# Reading a minibinder's interface with a Rieske domain, side chain by side chain

A histidine, able both to stack and to hydrogen-bond, sits in a loop beside a largely hydrophobic helical face. This is the site on our target, a Rieske domain-containing protein, and the binder is a helical minibinder of 82 residues.

Target sequence: MLIEAAKVEEIAPGGLKAIKAENNEILLGNHEGDFYAVQKRCGHMSAPLDMGTLDGFILTCPLHHAQFDIRTGEALSGPVPRDSGGEVPPPEMGKYLAFVANIMANIKTHDLKTFPVHVDGDVVKIEA

Starting binder: SKYKKELKEIIKDLKEIFKKIFKEVTKDPEEIAEEIADELNKMIDEPPIKVLQKIDRKMLEAVEKYPSLKNNIYIRFILYNQ

All structures and outcomes here are model predictions, and none has been checked by experiment. Each step changes the best design so far and is compared with it.

## 1. F77Y+N81P

Problem: What does F77Y+N81P do in the binder's fifth helix and the loop after it?

Solution: The pair comes out ahead in the prediction and is carried forward. Tyr77 keeps the old phenylalanine's packing on the target's Glu87 to Pro90 and Met93, adding hydrogen bonds to Arg82 and Glu87. Asn81 lay against the target's Ser84, whereas Pro81 meets Val100. The binder's Tyr80 also gains contact with His64 and His65. This step alone cannot divide the credit.

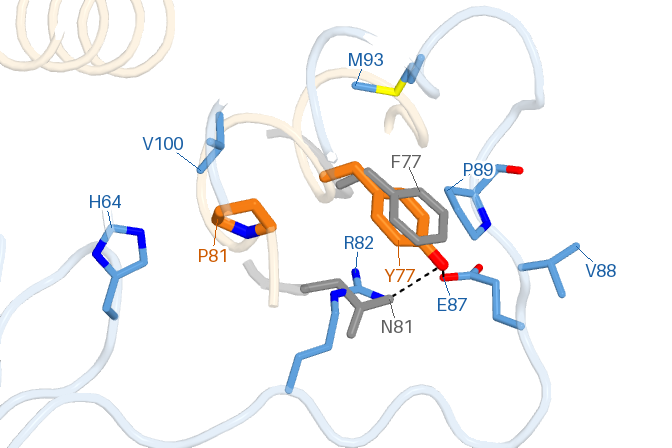
F77Y+N81P near the target's Arg82, Glu87 and Val100, with old side chains gray, new ones orange and target residues blue. Here and below, any dashes link polar atoms that lie close in one sampled model; the text goes by what most predictions agree on, which may be fewer bonds.

## 2. L52Y

Problem: How does L52Y, in the binder's third helix, fare?

Solution: It is inferior by the score. Leu52 rests on the target's Phe99, Val100 and Ile103. Tyrosine reaches Met45 and Tyr96 and hydrogen-bonds to His64, but leaves Phe99. A rigid, polar-tipped ring may fit this hydrophobic patch poorly.

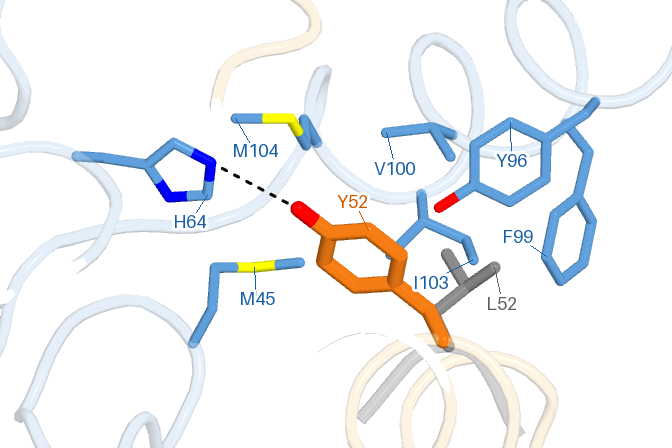
L52Y with the target's His64, Phe99, Val100 and Ile103.

## 3. Y74K

Problem: What happens with Y74K in the fifth helix?

Solution: The prediction is about level, so Tyr74 stays. Tyrosine packs on the target's Pro90, Glu92 and Met93 and hydrogen-bonds to Glu92. Lysine retains Met93 and forms a salt bridge with Glu92, apparently an even trade.

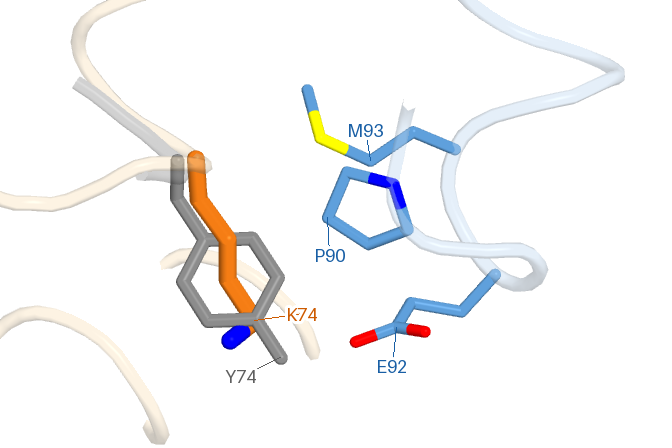
Y74K beside the target's Pro90, Glu92 and Met93.

## 4. L60I

Problem: L60I swaps isomers in the third helix. What follows?

Solution: The design comes out behind. Leu60 nestles against the target's Pro48, Met51 and Leu63, while isoleucine makes no lasting contact. Branching nearer the backbone probably puts its bulk in the wrong place. The binder's Tyr80 also loses His64 and His65.

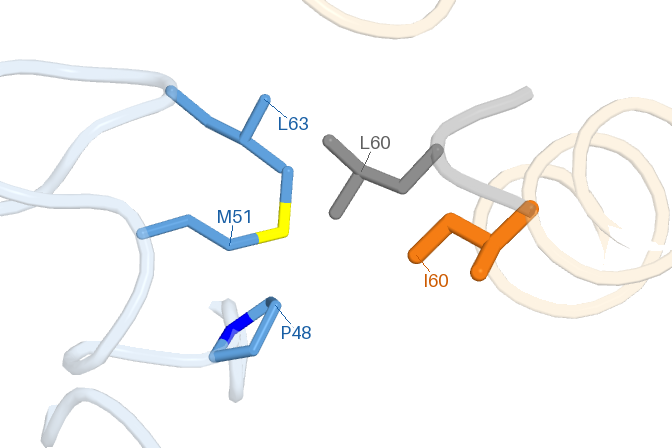
L60I facing the target's Pro48, Met51 and Leu63.

## 5. L52M

Problem: What does L52M make of position 52?

Solution: The score is essentially unchanged, and leucine stays. Methionine preserves the contacts with the target's Phe99, Val100 and Ile103 and adds Met45 and Met104. A flexible nonpolar chain seems acceptable, though its extra reach brings no clear gain.

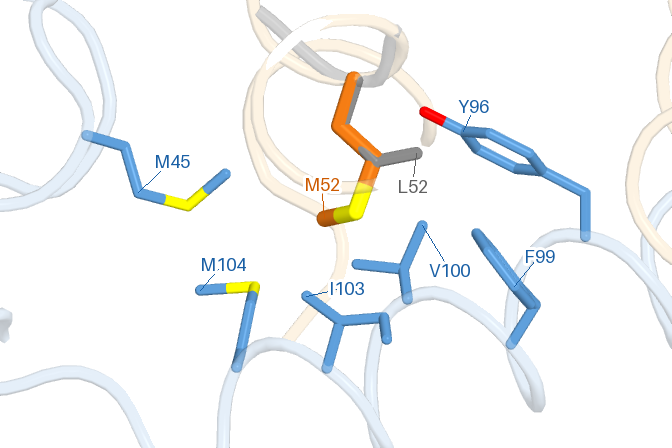
L52M among the target's Met45, Phe99, Val100, Ile103 and Met104.

## 6. E6Y+Y80F

Problem: How does E6Y+Y80F, in the first helix and the terminal loop, compare?

Solution: The pair is inferior by the score. Glu6 lay against the target's Phe99, which Tyr6 only grazes. Tyr80 hydrogen-bonds to the target's His65 and the backbone of Val80; Phe80 loses these bonds, along with packing on His64, Val80 and Pro81. Either change could be responsible.

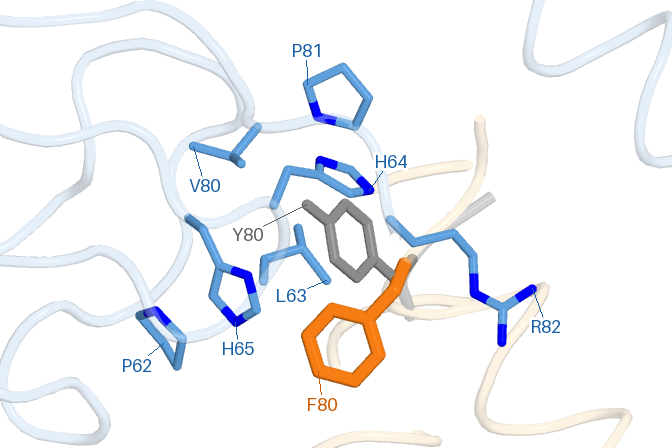
Y80F, from E6Y+Y80F, near the target's His64, His65, Val80 and Arg82.

## 7. Y80F

Problem: And Y80F on its own?

Solution: It comes out behind in the prediction. Phenylalanine still touches the target's His65 and Arg82, and the backbone hydrogen bond to Arg82 survives, but the bonds to His65 and Val80 vanish. Removing the hydroxyl is enough to hurt, which suggests that it seats the ring here.

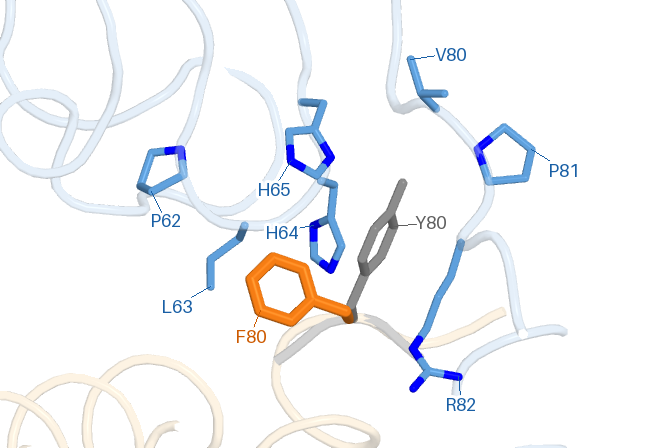
Y80F alone, with the target's His64, His65, Val80 and Arg82.

## 8. Y77F

Problem: Y77F removes a different hydroxyl. With what result?

Solution: The two designs are about equal by the score, and Tyr77 stays. Phenylalanine gives up the hydrogen bonds to the target's Arg82 and Glu87 but keeps most of the packing, including Val88, Pro89 and Met93. This hydroxyl looks dispensable, pointing to Pro81 as the likelier source of the gain in step 1.

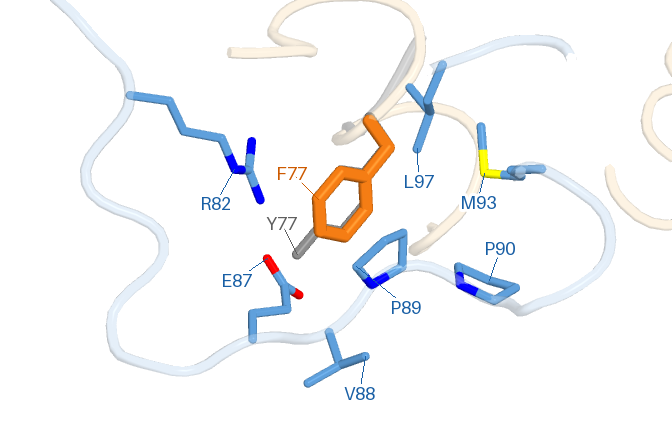
Y77F against the target's Arg82, Glu87, Pro89 and Met93.

## 9. L14V+I55V

Problem: What comes of L14V+I55V, in the first and third helices?

Solution: This version is inferior by the score. Val14 meets the target's Tyr96 as leucine did, and Val55 packs on it where isoleucine only brushed it. These contacts do not explain the drop. Valine's smaller size and weaker preference for helices may matter, as may binder Tyr80 losing its His65 hydrogen bond; neither change is isolated.

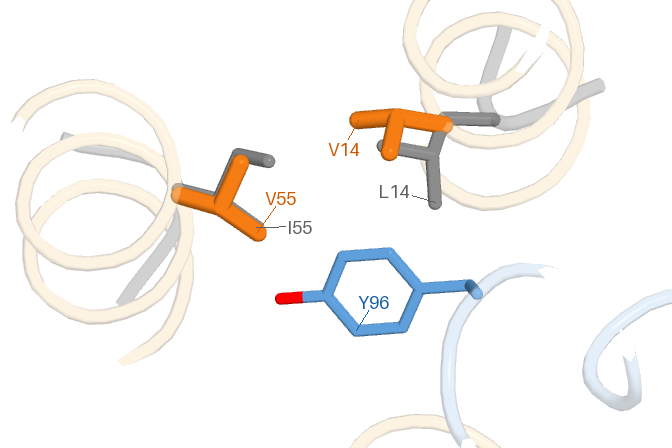
L14V+I55V around the target's Tyr96.

## 10. Q53Y

Problem: How does the third helix take Q53Y?

Solution: The prediction puts it behind. Gln53 lies against the target's Met45 and hydrogen-bonds to its backbone. Tyrosine trades both for contact with Ala47, and the binder's Tyr80 loses His64 and His65. A slender amide probably suits this loop better than a ring.

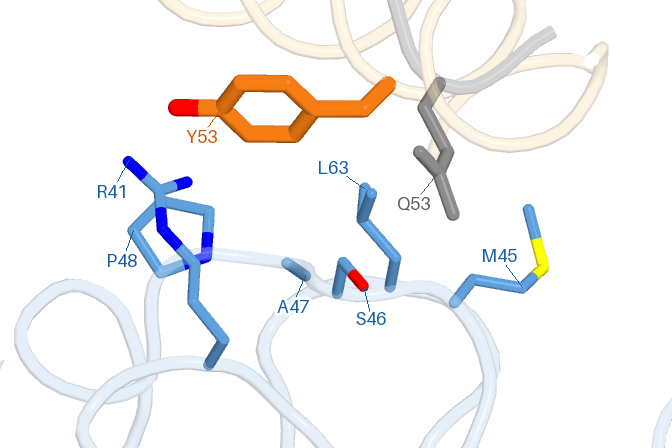
Q53Y by the target's Met45, Ser46 and Ala47.

## 11. I49E

Problem: What is the effect of I49E, early in the third helix?

Solution: By the score, it is inferior. Ile49 packs against the target's Met45 and Ile107, which glutamate scarcely reaches. Those nonpolar neighbours offer a carboxylate no partner, a plausible reason for the loss.

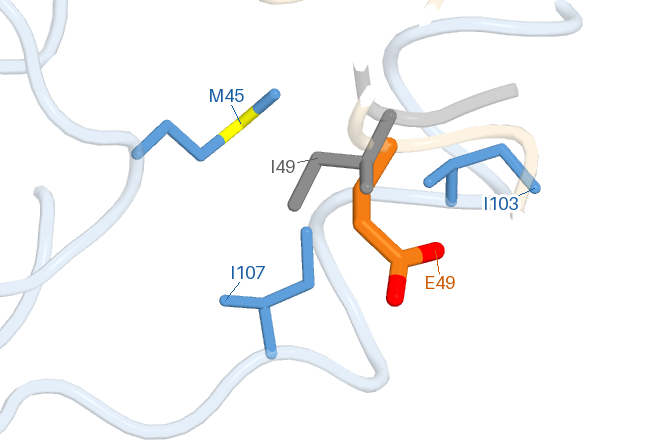
I49E near the target's Met45, Ile103 and Ile107.

## 12. L7Y

Problem: Where does L7Y, in the first helix, leave us?

Solution: It comes out ahead and joins the best design so far. Leu7 packed on the target's Phe99, yet Tyr7 only skims it. Elsewhere, the binder's Leu52 gains Met45 and its Gln82 gains Met104, while Glu6 and Pro48 lose Phe99. The contacts offer no clear explanation.

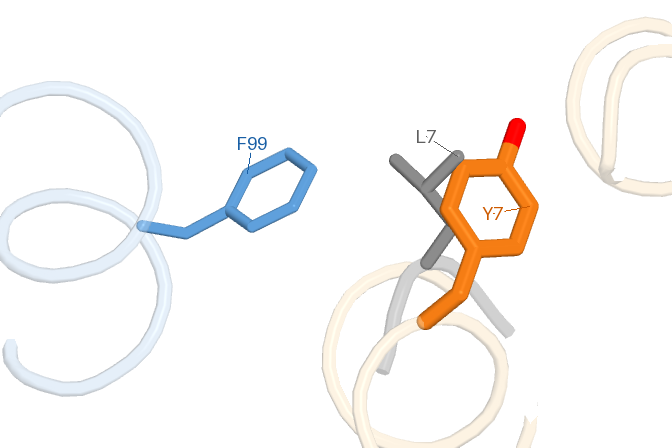
L7Y next to the target's Phe99.

## 13. R57E

Problem: R57E reverses a charge in the third helix. How does it fare?

Solution: The design is superior by the score, and the change is kept. Arg57 sat against the target's Arg41, positive beside positive. Glu57 has no persistent target contact, so the gain probably reflects relief from repulsion.

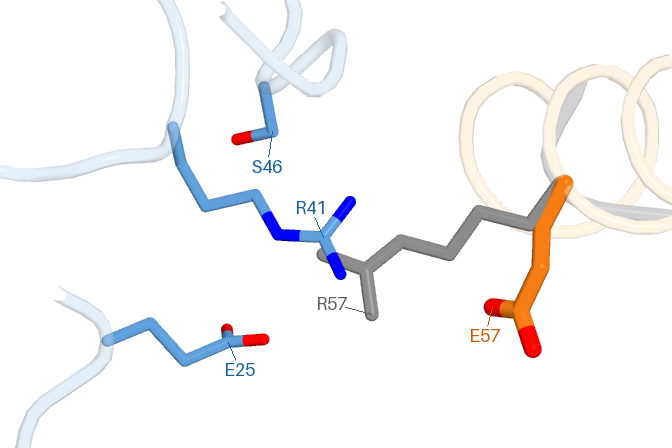
R57E with the target's Glu25, Arg41 and Ser46.

## 14. I78A

Problem: What does I78A do in the fifth helix?

Solution: It falls far behind in the prediction. Ile78 only brushes the target's Met93 and Tyr96, and alanine still meets Tyr96, so local contacts hardly explain the drop. Elsewhere, the binder's Leu52 loses Phe99, Leu79 loses Leu63, and Gln53 loses its hydrogen bond to Ser46. Isoleucine may support the binder's own packing.

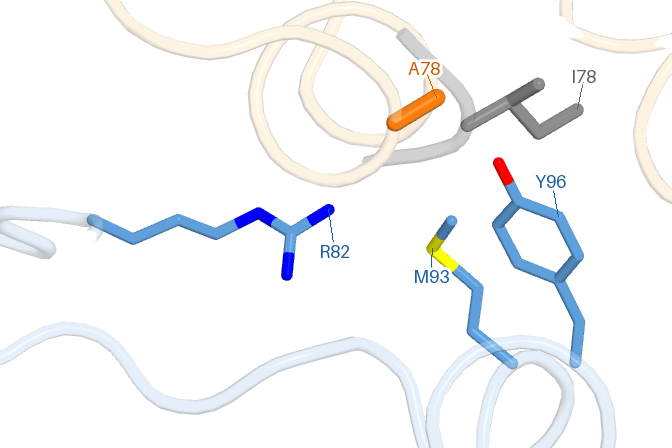
I78A near the target's Met93 and Tyr96.

## 15. Y77I+I78W

Problem: How do the neighbouring changes Y77I+I78W perform?

Solution: Together they are far inferior by the score. Ile77 loses the tyrosine's hydrogen bonds to the target's Glu87 and its packing on Arg82, Val88 and Pro90. Trp78 presses on Met93 and Tyr96 more than isoleucine did, but the binder's Leu79 and Tyr80 lose hydrogen bonds to His64 and His65. The lost ring, the added bulk or both could be at fault.

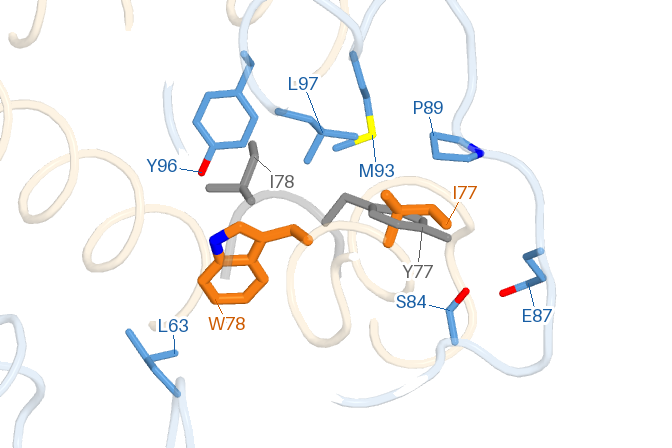
Y77I+I78W with the target's Glu87, Pro89, Met93 and Tyr96.

## 16. L52R

Problem: What happens at position 52 with L52R?

Solution: It comes out far behind. Arginine keeps the target's Met45 and Val100 and hydrogen-bonds to Tyr96, but gives up leucine's contacts with Phe99 and Ile103. Burying a charge here is probably costly. Like tyrosine, it gains a hydrogen bond and loses Phe99, which methionine retains.

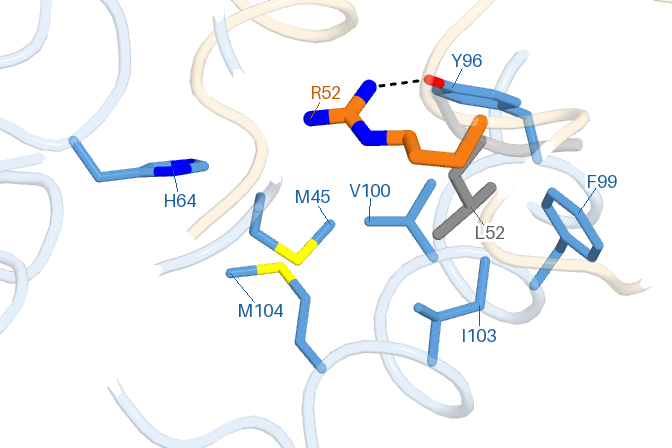
L52R among the target's Met45, Tyr96, Phe99 and Ile103.

## What the target wants

The best design overall carries L7Y+R57E+F77Y+N81P. It is far superior to the start by the score, and its interface is predicted with confidence.

Final binder: SKYKKEYKEIIKDLKEIFKKIFKEVTKDPEEIAEEIADELNKMIDEPPIKVLQKIDEKMLEAVEKYPSLKNNIYIRYILYPQ

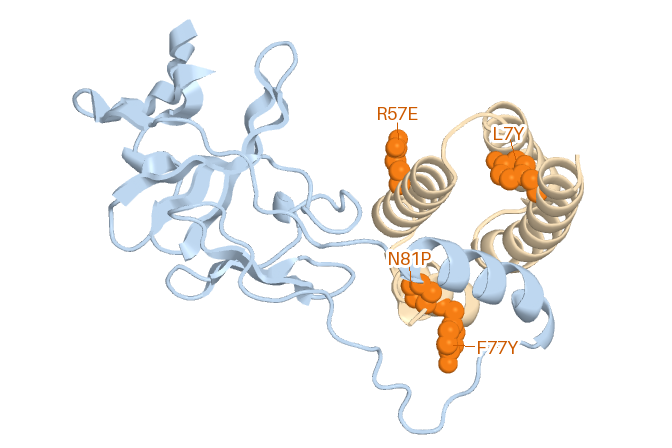
The final complex, with the target pale blue, the binder pale orange and side chains that differ from the start as orange spheres.

The predictions favor nonpolar side chains on the target's hydrophobic patches: leucine or methionine at binder position 52 against Phe99, Val100 and Ile103, isoleucine at 49 against Ile107, and leucine at 60 against Pro48, Met51 and Leu63.

Along the target's loops, they favor an aromatic ring at binder position 77, followed by Ile78, Tyr80 with its hydroxyl, and probably Pro81. Gln53 suits the target's Met45 and Ser46, and either tyrosine or lysine at 74 serves its Glu92. Glutamate is preferred to arginine at 57, and tyrosine to leucine at 7, the latter for unclear reasons.

They disfavor charge at 49 or 52, tyrosine at 52 or 53, isoleucine at 60, alanine at 78 and a positive charge beside the target's Arg41. A new hydrogen bond does not appear to repay the loss of well-fitted hydrophobic packing.